# Fitting a nanobody to a GFA family protein

A surface that mixes aromatic rings with polar and charged groups poses a double problem: a binder must cover the rings without stranding a charge or a hydrogen-bonding group. The target here, a GFA family protein from Gammaproteobacteria, offered such a surface to a 117-residue nanobody.

Target: MATSLVATCTCGGFRFESEREPIFQLTCHCLHCRQVSQAPSTNFAFFKLAESEVKGKTVVHSFTTDSGTKTIRETCATCGEMLLDRTEGFPQIIGVVADRIQPPYEFQARCHVWVASKCNEVAVPEGVKMFAGNMH

Starting nanobody: QVQLVESGGGLVQAGDSLRLSCAASGRTFDIIAMGWFRQAPGKERERVASILVEDDDTDYADSVKGRFTISRDNAKRTLYLQMNTLKPEDTAVYYCAAADTPDYEYWGQGTQVTVSS

This is the structural model for those sequences.
């Protein structure tokens, strides 16, 4: 069955595969994402970890959200591209930078998070749910 | 938007069992995960267990594996924590939490569990 979604970094040193479609998709505007990705926002697709395979070496970056939970972002150890998001609060999921996922996958954000730190020039589409941080 | 109310805490002896409940109300249809957290005096709040709404996939902190069970009843909008073989180190305020993003935005006010030796 053609059920695999595949994501890779530009250099090929990292590969993610999932047997199933993402369970949740969002756009993150936090300062950490902006600094690491060198972009105004980052798109994430979240998958069941148990149905996913991750290969390649990464560098870990961690921070604590306002809710007190720990978020872990991983970049490719070779090329530095941001690849993964993991959360301490429910570790059974894994987030993947959606821009890394190969076609025919199409990203559609369910919500935008951390809009309090959003670049002024970036627009959030009308009707899309927004969160100032992970708080309301 | 989402309100969470814990109940079922109390004073018990080591080795006893206790079942916590968390009633959820409000706009709960967007919730993707729920969890139990606890905070002992002078310590950081820690995750105890989490459950995904989609398929009830569970995960536990190492300190409670095999003793605690998280579950939920979607029809009653209720999250449970069954705590067996309680130890004095389980003494804490227990919080119910819910997430509609990959972070917990909604929290109850907590229920005290005290385990005497």
């Amino acid at each position: 069955m053609a059920t695999s979604l595949v994501a890779t970094c530009t250099c090929g040193g990292f590969r993610f595969e999932s047997e199933r479609e993402p369970i949740f998709q969002l756009t993150c505007h936090c300062l950490h994402c902006r600094q690491v990705s060198q972009a105004p926002s980052t798109n994430f697709a979240f998958f069941k970890l148990a149905e996913s395979e991750v290969k390649g070496k990464t560098v870990v970056h961690s921070f604590t959200t306002d809710s007190g939970t720990k978020t872990i972002r991983e970049t490719c150890a070779t090329c530095g591209e941001m690849l993964l998001d993991r959360t301490e609060g429910f570790p059974q999921i894994i987030g993947v930078v959606a821009d890394r996922i190969q076609p025919p996958y199409e990203f559609q954000a369910r919500c935008h998070v951390w809009v309090a730190s959003k670049c002024n020039e970036v627009a959030v589409p009308e009707g899309v749910k927004m969160f100032a941080g992970n708080m309301h | 938007q989402v309100q969470l109310v814990e109940s079922g805490g109390g004073l018990v002896q080591a080795g006893d069992s206790l079942r916590l409940s968390c009633a959820a109300s409000g706009r709960t249809f967007d919730i993707i995960a729920m969890g139990w957290f606890r905070q002992a005096p002078g310590k950081e709040r820690e995750r105890v267990a989490s459950i995904l709404v989609e398929d009830d996939d569970t995960d536990y902190a190492d300190s409670v594996k095999g003793r605690f069970t998280i579950s939920r009843d979607n029809a009653k909008r209720t999250l449970y924590l069954q705590m067996n073989t309680l130890k004095p180190e389980d003494t804490a305020v227990y919080y119910c939490a819910a997430a509609d993003t990959p972070d917990y935005e909604y929290w109850g006010q907590g229920t005290q569990v005290t385990v005497s030796s």

All structures and binding changes were computed, and none was measured in the lab. Numbering runs sequentially along each chain, without an antibody scheme. In each round, a script made several swaps in the best design so far, called the parent. The nanobody's three binding loops are CDR1, CDR2 and CDR3.

## Round 1: p.Leu52Asp, p.Glu54Lys, p.Pro102Ser

Applied to the parent, these swaps were predicted to disfavor binding strongly and were discarded. Leu52 in CDR2 had packed against target Lys48, Gln92 and Ile93, and Pro102 in CDR3 against target Phe24, Leu26, Phe46 and Phe90. Glu54 had been peripheral. Making both nonpolar contacts polar may have been costly, but no reliable pose emerged.

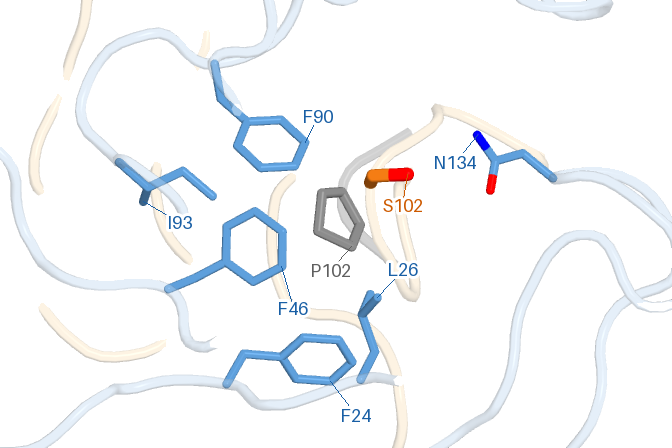
Here p.Pro102Ser is overlaid on the parent's pose near target Phe24, Leu26, Phe46 and Phe90, with the old side chain gray, the new orange and the target blue. Each close-up shows one of several predicted models, with close polar atoms joined by dashes; some don't hold up in repeat predictions, and the text doesn't count them.

## Round 2: p.Asp30Glu, p.Ser50Thr, p.Leu52Lys

This set merited a look because it greatly impaired predicted binding, leaving the parent in place. Asp30 in CDR1 had formed a salt bridge with target Lys129, and Ser50 a hydrogen bond with target Gln92. Lys52 might have repelled target Lys48, though no dependable pose confirmed this.

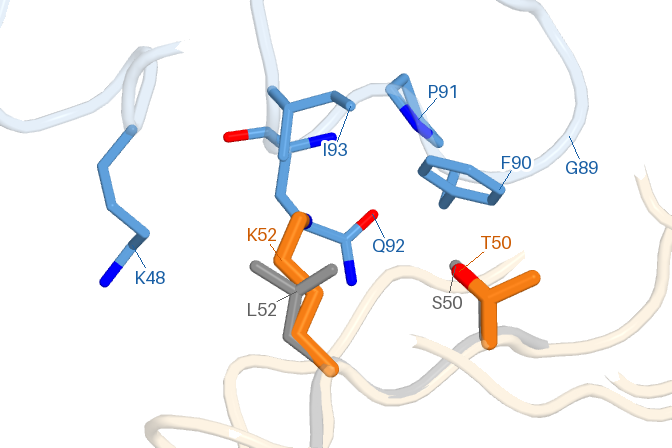
The swaps p.Leu52Lys and p.Ser50Thr are overlaid on the parent's pose near target Lys48, Phe90 and Gln92.

## Round 3: p.Ile32Val, p.Thr58Ala

Introducing these swaps increased predicted affinity, and both were carried forward. The smaller Val32 in CDR1 kept its packing on target Phe24 but lost Phe90. Position 58 only grazed target Gln92, before and after. The contacts did not explain the gain.

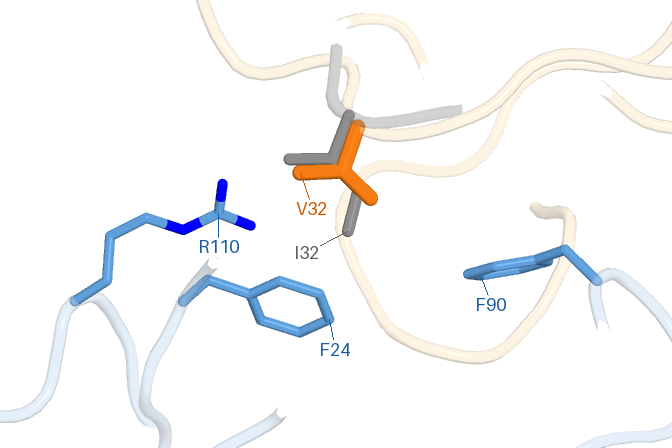
The swap p.Ile32Val is shown with target Phe24, Phe90 and Arg110.

## Round 4: p.Ile51Phe, p.Tyr104Phe

With these swaps, the complex was expected to be much less stable, and the parent stayed. Phe104 in CDR3 still packed on target Gly89 and Phe90 but lost tyrosine's hydrogen bond to the Gly89 backbone. The missing hydroxyl was a plausible cause, although the bulkier Phe51, barely in contact, could have disturbed CDR2.

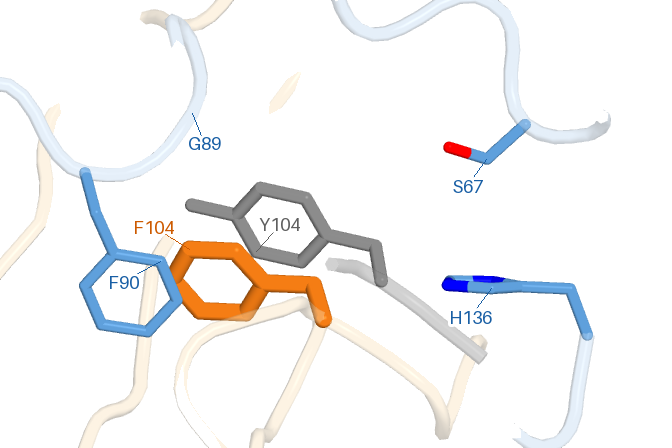
The swap p.Tyr104Phe is shown with target Ser67, Gly89 and Phe90.

## Round 5: p.Asp30Leu, p.Val32Ile, p.Asp59Asn

These mutations severely compromised predicted affinity and were dropped. Leu30 packed on target Met135 but surrendered the Lys129 salt bridge and a backbone hydrogen bond to target Arg110, perhaps a poor trade. Positions 32 and 59 kept their contacts.

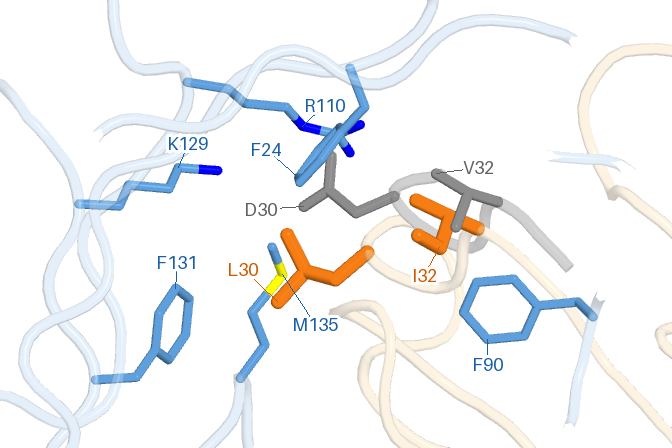
The swaps p.Asp30Leu and p.Val32Ile are shown with target Phe24, Arg110, Lys129 and Met135.

## Round 6: p.Ala58Val, p.Asp100Tyr, p.Tyr104Asp

Applied to the parent, this trio disfavored modelled binding and was rejected. Position 100 lost its backbone bond to target Arg110, and Asp104 lost the ring's hold on target Gly89 and Phe90. Val58 remained marginal. The pose shifted, bringing binder Asp103 near the like charge of target Asp85.

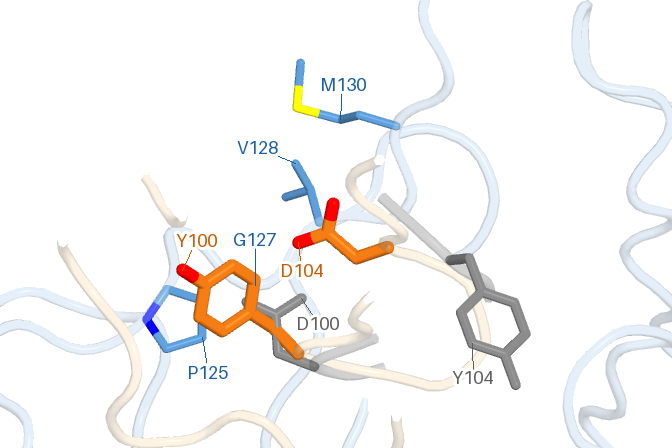
The swaps p.Tyr104Asp and p.Asp100Tyr are shown with target Pro125, Val128 and Met130, with the old binder overlaid on the new pose.

## Round 7: p.Ala99Gly, p.Pro102Met

This pair was notable for impairing predicted binding, so it was not kept. Glycine removed the methyl group resting on target Phe90. Met102 retained target Leu26 and Phe46 but lost Phe24 and a backbone bond to Thr87. Both swaps may also have loosened CDR3.

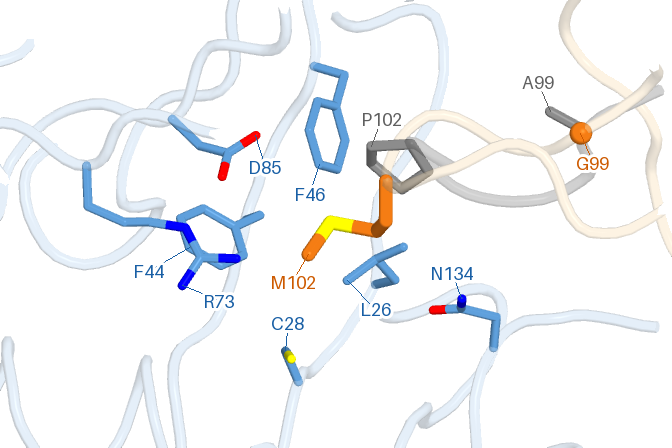
The swaps p.Pro102Met and p.Ala99Gly are shown with target Leu26, Phe46 and Asp85.

## Round 8: p.Ala33Leu, p.Leu52Tyr, p.Asp59Asn

Introducing these swaps sharply decreased predicted affinity, and the parent stood. Leu33 added target Ile93 to its Phe90 contact, while Tyr52 left target Gln92 and Ile93 for Ile23 and Lys48. Asn59 also lost target Gln92. The larger side chains may have crowded this patch.

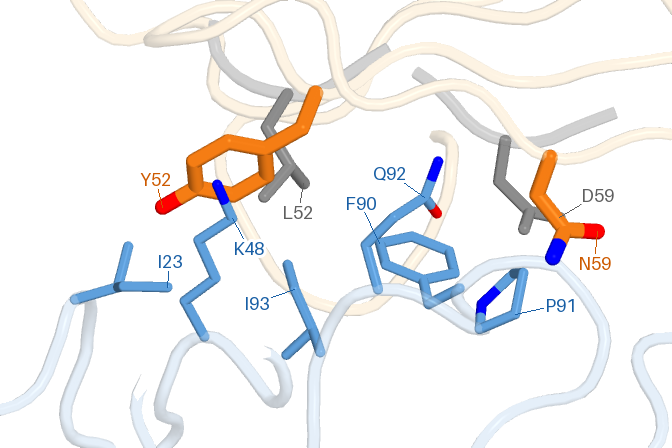
The swaps p.Leu52Tyr and p.Asp59Asn are shown with target Ile23, Lys48, Gln92 and Ile93.

## Round 9: p.Ser50Glu, p.Asp55Ser, p.Asp103His

With these changes, the complex was expected to be far less stable, and they were discarded. Ser50 had hydrogen-bonded to target Gln92, Asp55 had paired with target Lys48, and Asp103 had bonded to the hydroxyls of target Thr65 and Ser67. Without a trustworthy pose, the cause remained open.

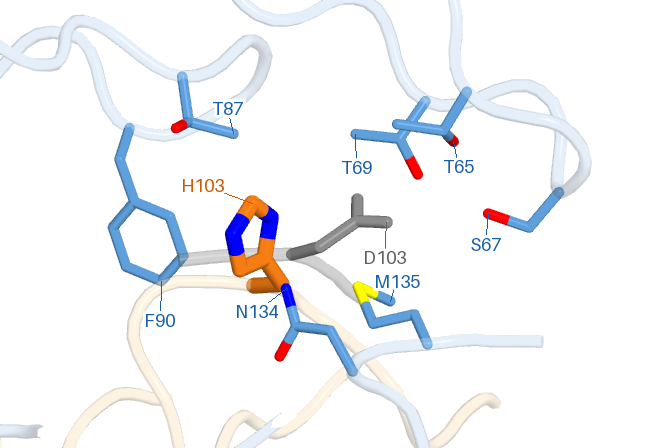
The swap p.Asp103His is shown with target Thr65, Ser67 and Thr69.

## Round 10: p.Tyr104Met, p.Glu105Tyr

These mutations compromised predicted affinity and were left behind. Met104 moved toward target Phe131, Asn134 and Met135, while Tyr105 took over target Gly89 and Phe90. The relocated ring bonded to target Thr87 instead of the Gly89 backbone, apparently an imperfect substitute.

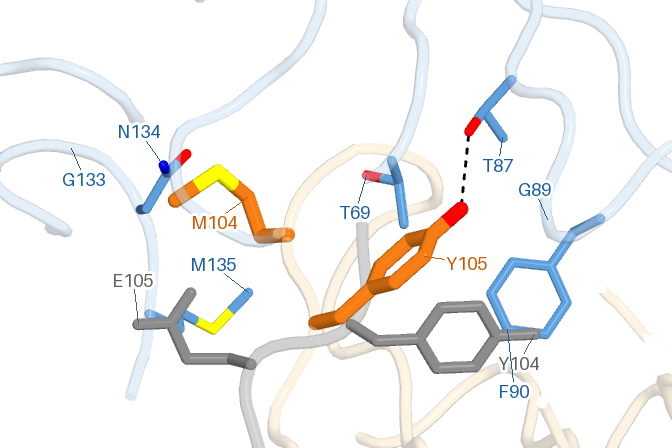
The swaps p.Glu105Tyr and p.Tyr104Met are shown with target Thr87, Gly89, Phe90 and Met135.

## Round 11: p.Leu52Asp, p.Asp57Phe, p.Asp103Ser

Applied to the parent, these swaps strongly disfavored predicted binding and were rejected. They removed the leucine lying on target Ile93, the Asp57 salt bridge to target Lys48, and the carboxylate serving target Thr65 and Ser67. No credible pose remained to separate their effects.

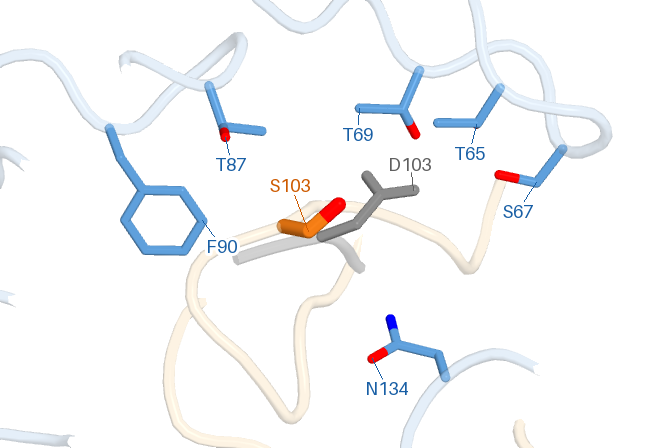
The swap p.Asp103Ser is shown with target Thr65, Ser67 and Thr69.

## Round 12: p.Asp30Ala, p.Asp55Glu

This pair deserved attention because it greatly impaired modelled binding, and the parent was retained. Ala30 could not pair with target Lys129. Glu55 kept its charge but left target Lys48 for Ile23. Both salt bridges vanished, so neither could be singled out.

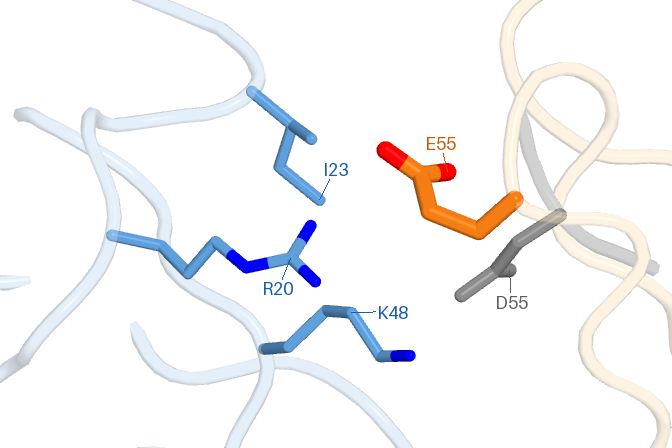
The swap p.Asp55Glu is shown with target Arg20, Ile23 and Lys48.

## Round 13: p.Pro102Ser, p.Glu105Gln

Introducing these swaps increased predicted affinity, and the variant became the parent. Ser102 gave up target Phe24 and Leu26 but kept Phe46 and the backbone bond to Thr87. Neutral Gln105 added packing on target Phe131, and neighboring Thr101 reached target Val113. CDR3 may have settled more comfortably. Serine's acceptance here suggested that the other swaps had driven the loss in round 1.

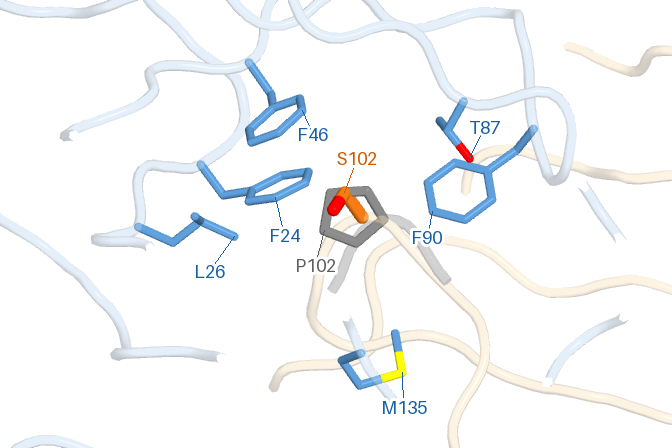
The swap p.Pro102Ser is shown with target Phe24, Leu26, Phe46 and Thr87.

## Round 14: p.Asp55Gly, p.Asp100Glu, p.Ser102Asn

With these swaps, the complex was expected to be more stable, and all were carried forward. The longer Glu100 kept the salt bridge to target Lys129 and added packing on Lys129 and Phe131. Asn102 stayed on target Phe46 and hydrogen-bonded to Asp85, a good partner for an amide. Gly55 gave up its bridge to target Lys48, but binder Leu52 and Glu54 gained contacts there. The credit could not be divided.

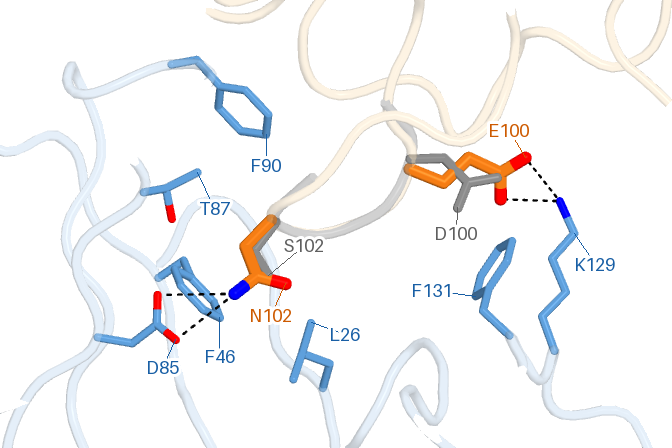
The swaps p.Ser102Asn and p.Asp100Glu are shown with target Phe46, Asp85, Lys129 and Phe131.

## Round 15: p.Ser50Ile, p.Asp59Phe, p.Asp103Ser

These mutations severely compromised predicted affinity and were dropped. Ile50 and Phe59 both lost target Gln92. Ser103 abandoned the hydrogen bonds to target Thr65, Asp66 and Ser67 for Asn134. A lone hydroxyl probably could not replace a carboxylate accepting several bonds.

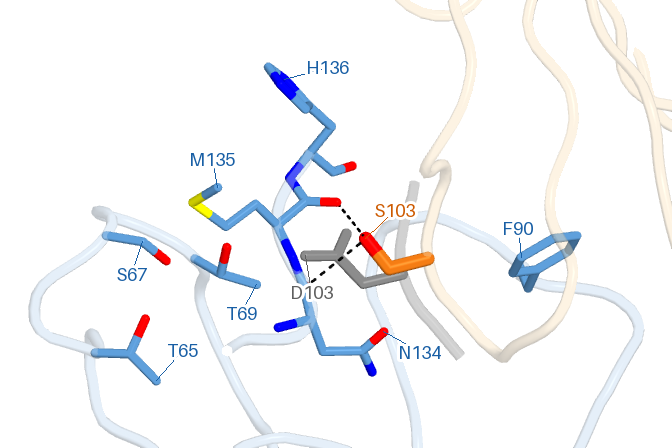
The swap p.Asp103Ser is shown with target Thr65, Ser67 and Asn134.

## Round 16: p.Gly55Arg, p.Ala58Val, p.Tyr104His

Applied to the parent, this set strongly disfavored predicted binding and was discarded. The pose shifted, and His104 lost target Ser67, Gly89 and Phe90. Arg55 sat near target Arg20, probably a repulsive pairing, while Val58 made no lasting contact.

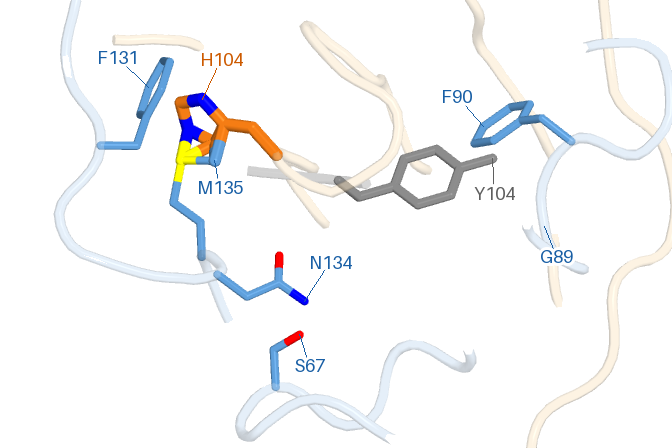
The swap p.Tyr104His is shown with target Ser67, Gly89, Phe90 and Asn134.

## Round 17: p.Ser50Tyr, p.Tyr104Pro, p.Tyr106Ser

This trio was instructive because it greatly impaired predicted binding, leaving the parent unchanged. Tyr50 kept its backbone bond to target Gln92 but lost serine's side-chain bond. Pro104, with neither aromatic ring nor hydroxyl, left target Gly89 and Phe90. Position 106 had barely participated.

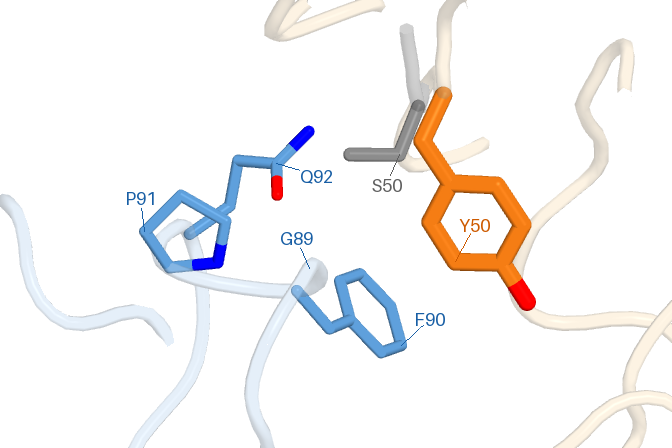
The swap p.Ser50Tyr is shown with target Gly89, Phe90 and Gln92.

## What the target wanted

The best design came from round 14 and carried p.Ile32Val, p.Asp55Gly, p.Thr58Ala, p.Asp100Glu, p.Pro102Asn and p.Glu105Gln. Its interface was modelled with confidence, and it was predicted to bind far better than the starting nanobody.

Final nanobody: QVQLVESGGGLVQAGDSLRLSCAASGRTFDIVAMGWFRQAPGKERERVASILVEGDDADYADSVKGRFTISRDNAKRTLYLQMNTLKPEDTAVYYCAAAETNDYQYWGQGTQVTVSS

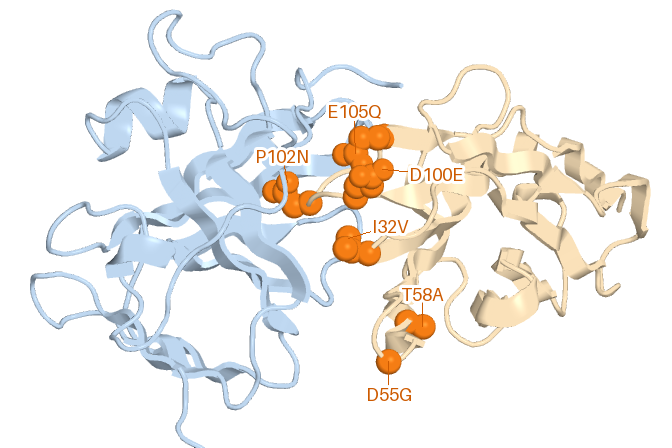
The whole final complex is shown with the target pale blue, the binder pale orange and the changed side chains as orange spheres.

Because swaps always came in groups, each preference was an inference. Around the target loop from Gly89 to Gln92, the predictions favored binder Tyr104 for its ring and hydroxyl, small Ala33 and Ala99 against Phe90, and Ser50 as a compact hydrogen-bonding partner for Gln92. Nearby, they favored a medium aliphatic side chain, Leu52, on target Ile93.

The predictions also favored binder acids at 30 and 100 facing target Lys129, at 57 facing Lys48, and at 103 among the hydroxyls of Thr65 and Ser67. Position 102 accommodated an amide directed at target Asp85, and positions 55 and 105 could do without charge. The changes to avoid were charge or extra bulk at 52, anything larger than serine at 50, and replacement of Asp30, Asp103 or Tyr104.